Interviewer: What chemical problem does this site on the large ribosomal subunit protein uL29, from Pseudomonadota, pose?

Designer: Its helices expose leucines and a phenylalanine among arginines and lysines. A binder has to cover greasy surface while accommodating the positive charges beside it.

Interviewer: The target sequence is: MKVQELREKNLSELGKELLSLRRAQFGLRLQHRTQQLANVSQINKVRKDIARLKTIIREKTGQL

The starting design, an 87-residue minibinder, is: SRAAKAFLPFMKAVGRLTNVVLLADGDDDIDEDAADDDMSPSPANSKKKLKAFMNAAKNLKKAGASDDLMKSIKVFYKTSKNILEND

Co-folded model of the target and the binder:
């Protein structure tokens, strides 16, 4: 997920992405429990993507 | 501007609900930015977080959230509720 692409999205599109990433967290939790988890790096990637998304949302809403 | 003011409470409510769902399954991968005093997956707290999420979503709709976003919100609500009720 690239910061430039996120900055081009409006708030509704960013909200959809946030919910998609949060649902991905639910799916990775299930994979971990069933021993099908590919690796910890996917969990960390989702964390990073959420953090970037939160930053962009704060910028667009006027909060730093 | 109205959308901006509604969006941050919505994002916080999503994180708080997510933390309850993750903890209900014993996962300690919570969002510390959204952490609050009660993240227990008890039935009472689960209902409280679900209600807070839907209230924030209603405010976001009044502020002009797209139909696509509102659709995604309904799916997320149902997914979260199902997980919490099946634990």
């Amino acid at each position: 997920m690239k910061v430039q692409e996120l900055r081009e999205k409006n708030l509704s599109e960013l909200g959809k992405e946030l919910l998609s990433l949060r649902r991905a967290q639910f799916g990775l939790r299930l994979q971990h429990r069933t021993q099908q988890l590919a690796n910890v790096s996917q969990i960390n990637k989702v964390r990073k993507d959420i953090a970037r998304l939160k930053t962009i949302i704060r910028e667009k809403t006027g909060q730093l | 501007s109205r959308a901006a003011k509604a969006f941050l409470p919505f994002m916080k409510a999503v994180g708080r609900l997510t933390n309850v769902v993750l903890l209900a399954d014993g996962d300690d991968d919570i969002d510390e930015d959204a952490a609050d005093d009660d993240m227990s997956p008890s039935p009472a707290n689960s209902k409280k977080k679900l209600k807070a999420f839907m209230n924030a979503a209603k405010n976001l709709k009044k502020a002009g959230a797209s139909d696509d976003l509102m659709k995604s919100i309904k799916v997320f609500y149902k997914t979260s509720k199902n997980i919490l009720e099946n634990d």

How do they fit together?

Designer: The binder's first and third helices lie against the target, and an acidic loop reaches toward its basic side chains. All structures and binding changes here are computed predictions, not experimental observations. Each variant is compared with the baseline, the best design so far.

Interviewer: In the binder's loop, D31 rests against target R22 and forms salt bridges with it and K54. How does D31->W alter recognition?

Designer: Predicted recognition is essentially unchanged, so the baseline stays. Tryptophan still touches R22 but gives up the salt bridges, which suggests they are dispensable or that its packing compensates.

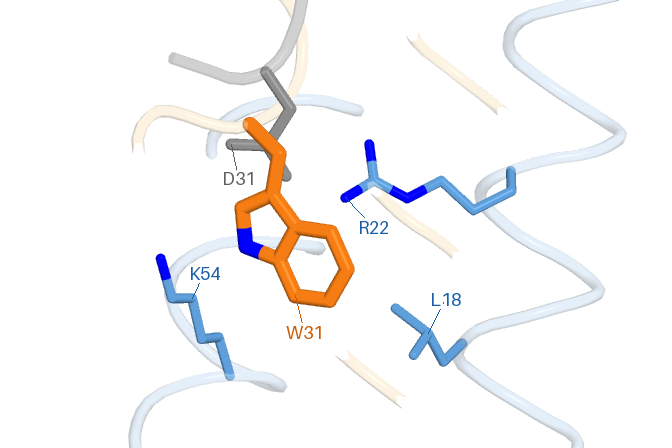
D31->W near target L18, R22 and K54, with the old side chain gray, the new one orange and target residues blue. These views use one predicted model apiece and draw its polar contacts as dashes; the text goes by what most predictions agree on, which may be fewer bonds.

Interviewer: Binder F10, in helix 1, touches target L19, and I83, in helix 3, touches target F26. Suppose I claim that F10->M with I83->L makes a better binder. Do you agree?

Designer: I disagree; predicted binding is about equal, and neither mutation is kept. Leucine still meets F26, while methionine finds no steady partner. Helix 1 also loses some other packing, and binder S66 gains a hydrogen bond to target S12.

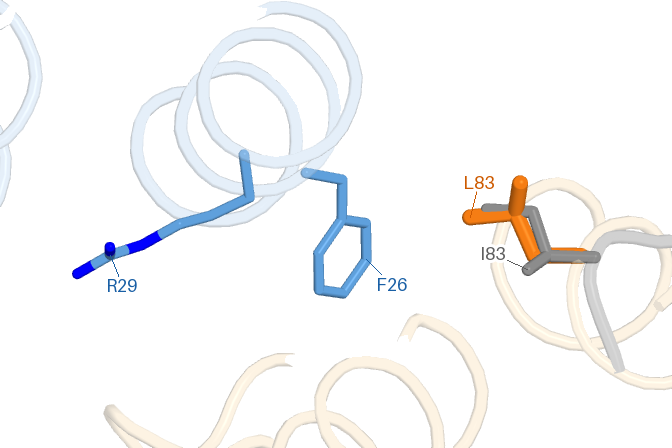
I83->L beside target F26 and R29.

Interviewer: L8, in the binder's first helix, touches target Q63. I need something at least as good as the baseline. Does L8->F clear that bar?

Designer: Yes, it is predicted to match the baseline, without replacing it. Phenylalanine meets the same glutamine, so the larger ring apparently finds nothing more to cover.

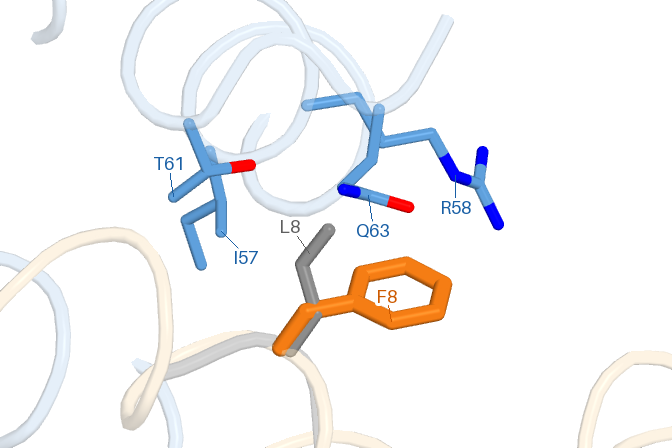
L8->F with target I57, R58, T61 and Q63.

Interviewer: Next door, binder F7 lies against target L11, G15 and I57. Is F7->M enhancing, neutral or detrimental for affinity?

Designer: Neutral in the model, so F7 stays. Methionine touches target L11 and T61, and a flexible hydrophobic chain seems an adequate substitute for the ring.

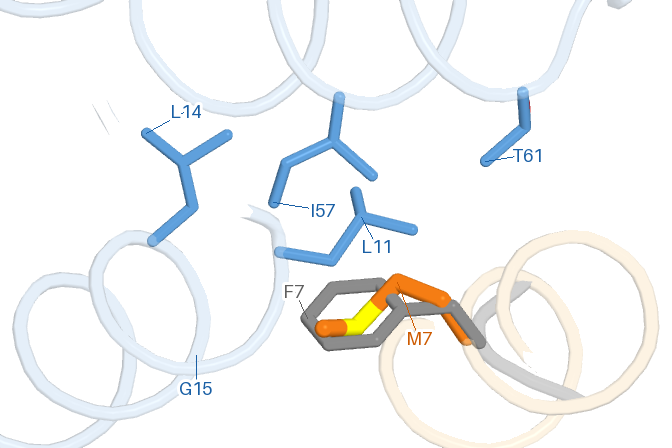
F7->M among target L11, L14, G15, I57 and T61.

Interviewer: Binder loop residue D27 touches target R29, while the binder's terminal D87 has no steady contact. How does D27->A with D87->Q alter recognition?

Designer: Predicted recognition improves, and this becomes the baseline. Alanine still touches R29, and glutamine has no steady partner in this variant. Target R29 trades its salt bridge with binder D25 for one with D29, and binder L22 meets target Q25. Thinning the crowded negative charge may help the loop settle, but neither mutation can be credited alone.

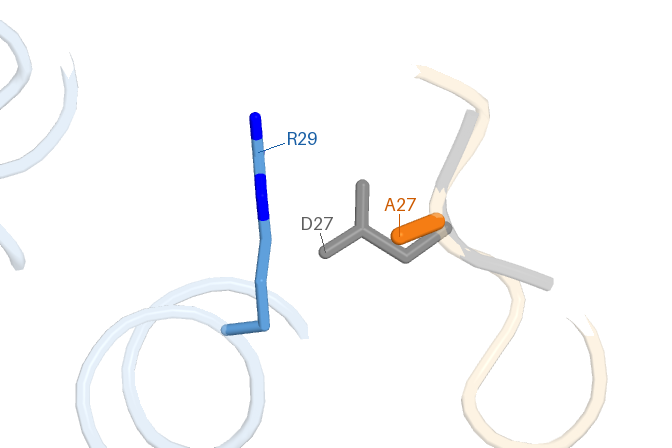
D27->A next to target R29.

Interviewer: At the end of helix 1, binder D25 holds target R33 through a salt bridge and a backbone hydrogen bond. My claim is that D25->W binds better. Agree or disagree?

Designer: Agree, it is predicted to bind better and becomes the baseline. Tryptophan keeps the backbone bond and spreads over target F26, R29, L30 and R33. Covering that hydrophobic patch probably outweighs the lost salt bridge.

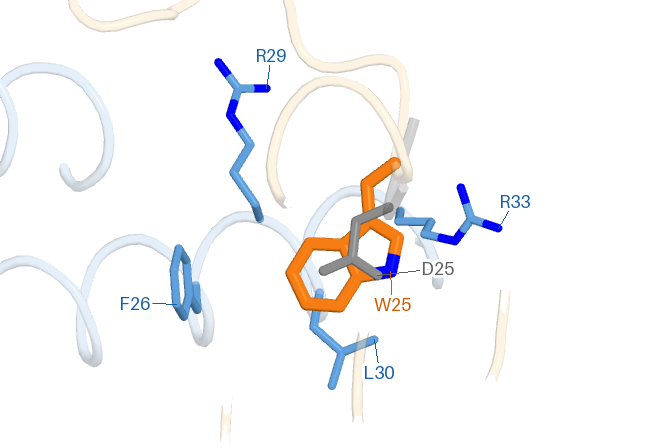
D25->W with target F26, R29, L30 and R33.

Interviewer: In helix 3, binder L69 sits against target S12 and G15. Does L69->E at least equal the baseline?

Designer: No, its predicted binding falls short, so leucine stays. Glutamate hydrogen-bonds to S12 and touches target K16, but the backbone of binder S66 loses its bond to S12. The new contacts probably do not repay the cost of stripping water from a carboxylate.

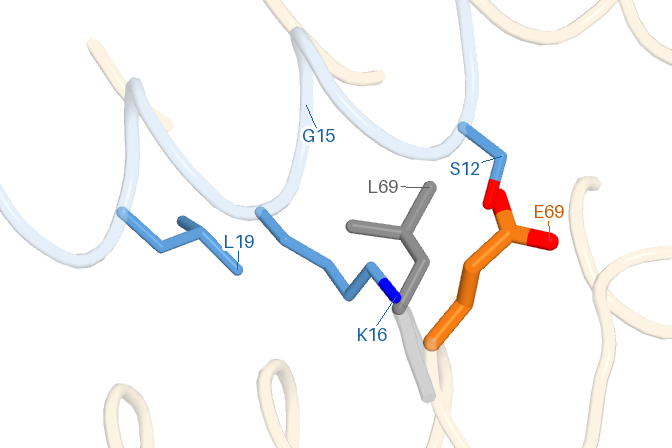
L69->E near target S12, G15, K16 and L19.

Interviewer: Binder V14, midway along helix 1, touches target L19. How would you classify V14->D?

Designer: Strongly detrimental to predicted affinity, and it is dropped. The model gives no reliable bound arrangement, so the new contacts are unknown. A likely cause is burying a charge in the hydrophobic centre of the interface; aspartate is also a poor helix former.

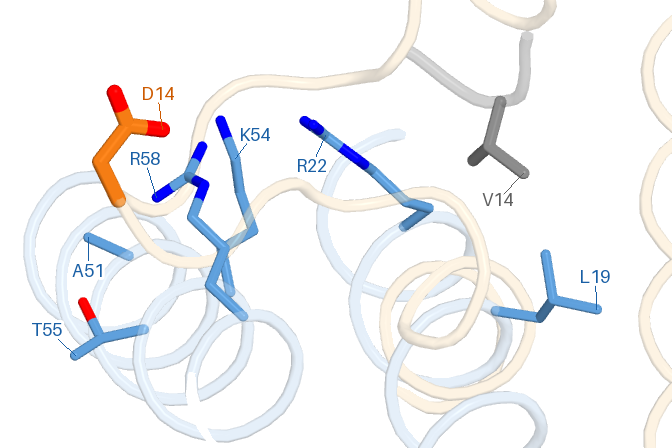
V14->D laid onto the earlier design's pose, with target L19, R22, A51, K54, T55 and R58.

Interviewer: A turn away, binder M11 reaches target L18, K54 and I57. What does M11->V do to recognition?

Designer: Modelled recognition stays about the same, and methionine remains. Valine loses K54 but keeps L18 and I57, which may be all the packing this position needs.

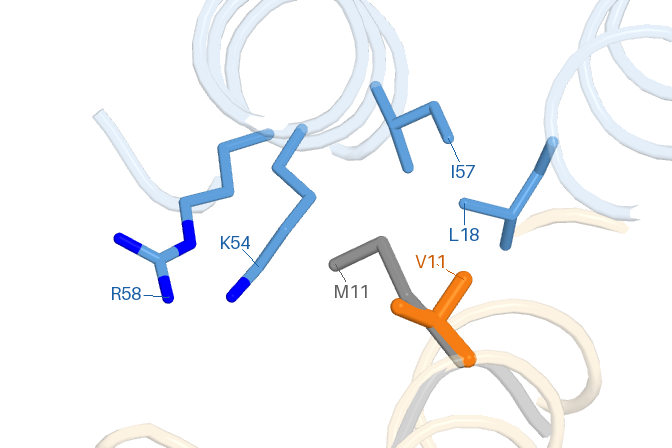
M11->V facing target L18, K54, I57 and R58.

Interviewer: Binder W25 covers target F26, R29, L30 and R33. Would you agree that W25->L makes a better binder?

Designer: I would; predicted binding improves, and leucine is carried forward. It keeps F26, R29 and L30, while the backbone bond to R33 passes to binder A24. Binder S72 also meets target K16, though some packing on target R22 and K54 goes. Leucine may fit the patch more easily than the bulky indole.

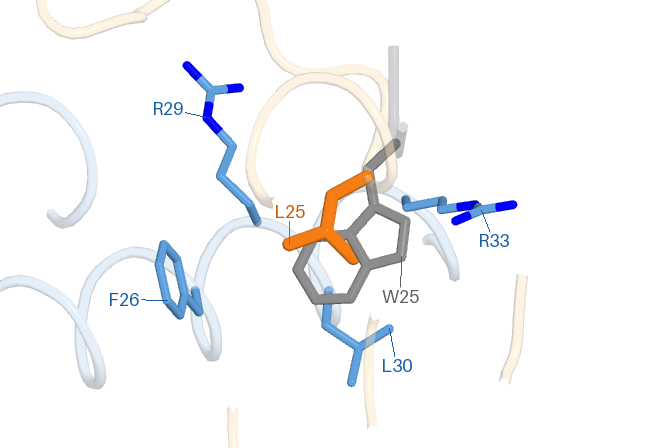
W25->L against target F26, R29, L30 and R33.

Interviewer: Back to binder F10, which rests on target L19. Does F10->Y meet the baseline's standard?

Designer: No, it is predicted to bind worse and is not kept. Tyrosine only grazes target G15 and L19, and binder S72 leaves target K16. Since methionine is tolerated here alongside I83->L without any steady contact, lost packing is an unlikely explanation. The added hydroxyl may be hard to accommodate.

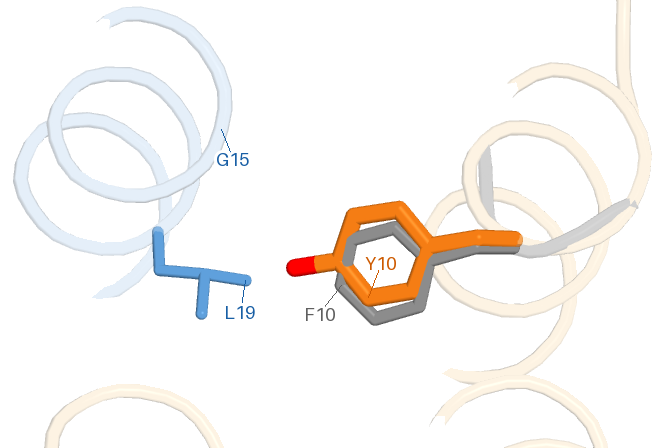
F10->Y beside target G15 and L19.

Interviewer: Binder T18, in helix 1, contacts target R22 and F26, while D68, in helix 3, just brushes target K16. Is T18->S with D68->E enhancing, neutral or detrimental?

Designer: Neutral, by prediction, so the baseline holds. Serine keeps the same partners, and glutamate still only skims K16. Threonine's methyl group seems to matter little.

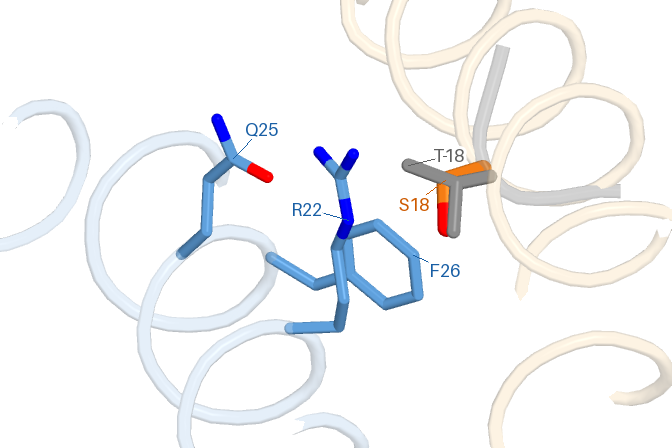
T18->S near target R22, Q25 and F26.

Interviewer: Binder F7 now touches target L11, G15, I57 and T61, and loop residue D28 forms a salt bridge with target R29. How does F7->M with D28->E affect recognition?

Designer: Computed recognition hardly changes, and neither is adopted. Methionine keeps all but G15, while glutamate has no lasting contact. The lost bridge may be redundant, since binder D29 also pairs with target R29.

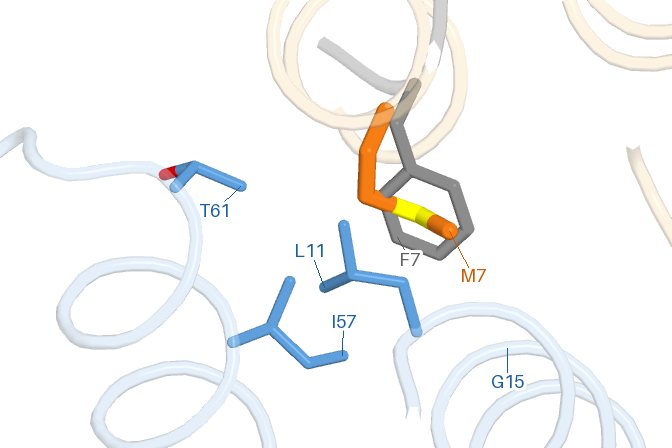
F7->M with target L11, G15, I57 and T61.

Interviewer: Binder M11 lies against target L18 and I57, and binder T18 against target R22 and F26. I claim M11->L with T18->A beats the baseline. Agreed?

Designer: No, they are predicted to be about equal, so the baseline stands. The new leucine touches target I57 and R58, and alanine keeps threonine's partners. That suggests position 18 does not need a hydroxyl.

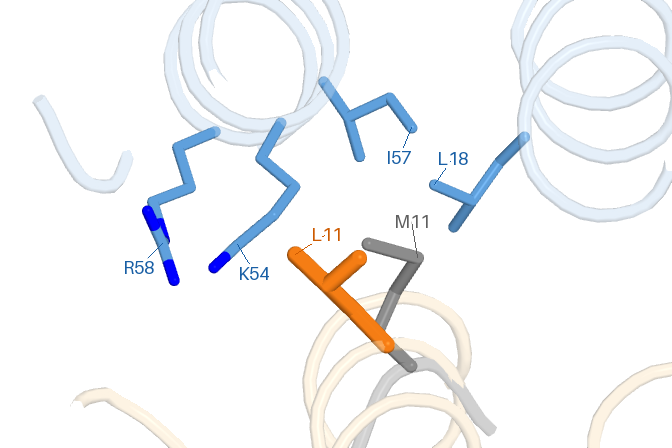
M11->L among target L18, K54, I57 and R58.

Interviewer: Binder V75, in helix 3, touches target R23, and F7 has the same partners as before. Is F7->M with V75->K at least as good as the baseline?

Designer: Yes, it matches in predicted binding, though it is not carried forward. Methionine again lets go of target G15. Lysine still lies against R23, perhaps using its hydrocarbon stem while its charge points into water.

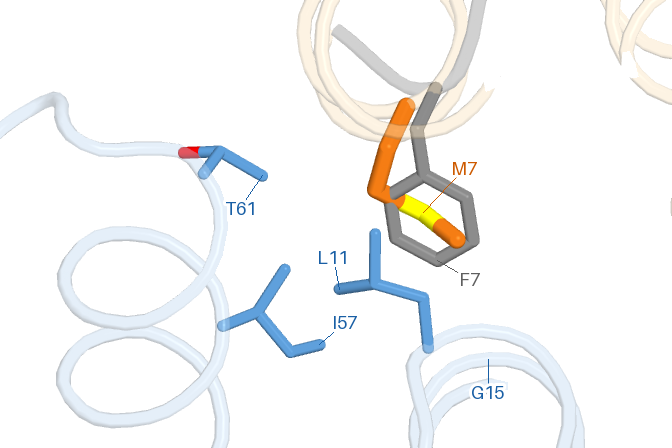
F7->M near target L11, G15, I57 and T61.

Interviewer: Binder L25 covers target F26, R29 and L30. How do you classify L25->M?

Designer: Neutral for predicted affinity, and leucine stays. Methionine covers the same residues, although binder A24 loses its backbone bond to target R33. The patch seems to accept either medium-sized hydrophobic side chain.

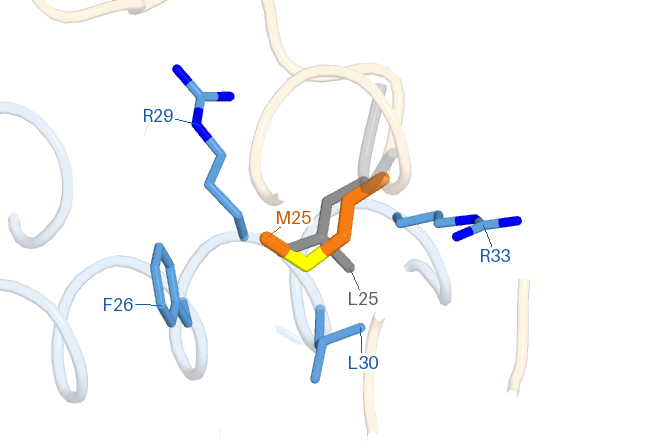
L25->M beside target F26, R29, L30 and R33.

Interviewer: From helix 3, binder I73 leans on target L19. How does I73->V change recognition?

Designer: Very little in the prediction, so isoleucine remains. The shorter valine scarcely reaches L19, but binder F10, V14 and F76 also cover that residue, which may cushion the loss.

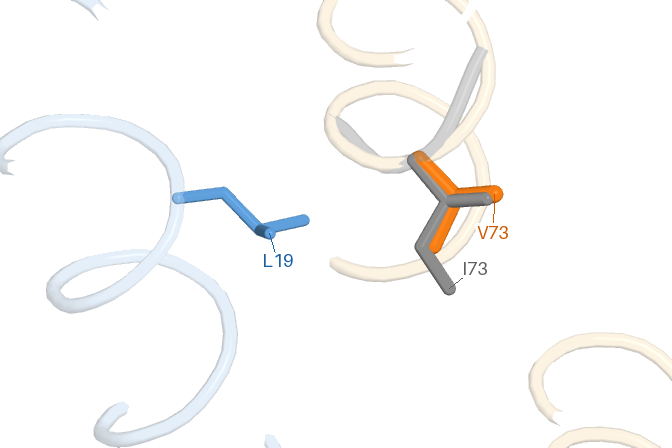
I73->V next to target L19.

Interviewer: Binder D68 only brushes target K16, while F7 sits on target L11, G15, I57 and T61. The claim is that F7->M with D68->E binds better. Agree or disagree?

Designer: Disagree; expected binding is about equal, and the baseline is unchanged. Methionine keeps all but G15, and glutamate here forms a salt bridge with K16. Such a pair may add little if water competes for both charges.

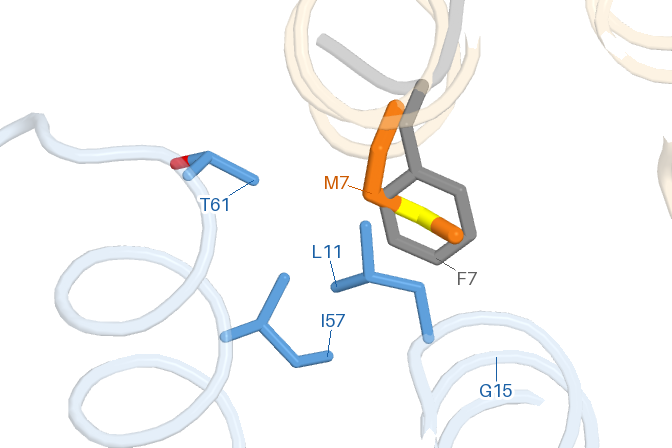
F7->M facing target L11, G15, I57 and T61.

Interviewer: Which design comes out best overall?

Designer: The one carrying D25->L, D27->A and D87->Q. It is predicted to bind far better than the start, with a confidently modelled interface in which binder Q87 also hydrogen-bonds to target R33.

Its sequence is: SRAAKAFLPFMKAVGRLTNVVLLALGADDIDEDAADDDMSPSPANSKKKLKAFMNAAKNLKKAGASDDLMKSIKVFYKTSKNILENQ

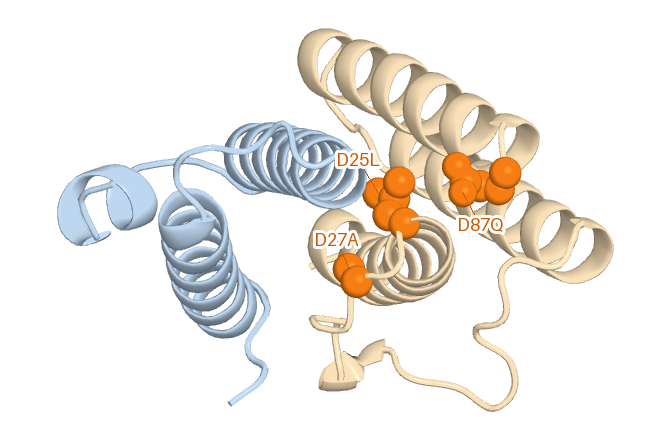
The whole final complex, with the target pale blue, the binder pale orange and the side chains that differ from the start as orange spheres.

Interviewer: So what does this target want from a binder?

Designer: The predictions favor a continuous hydrophobic face with acidic residues at its edge. Binder F7 and M11 cover the region around target I57, and binder F10, V14, I73 and F76 surround target L19. Binder V21, L22, F76 and I83 gather on target F26, though the first three are never varied. The clearest gain from a single position is at binder 25, facing target F26 and L30, where leucine or methionine is favored over tryptophan, and tryptophan over aspartate.

There is latitude elsewhere in the binder. Positions 7, 8, 11 and 73 accept other hydrophobic side chains, and position 18 accepts serine or alanine in paired mutations. The loop's D29, D31 and D33 pair with target arginines and a lysine, yet individual salt bridges often seem expendable, and removing the acids at 27 and 87 together improves predicted binding.

The predictions disfavor a hydroxyl on the ring at binder position 10, glutamate at 69 and, above all, aspartate at 14. They favor keeping those positions nonpolar, however many positive charges the target displays nearby.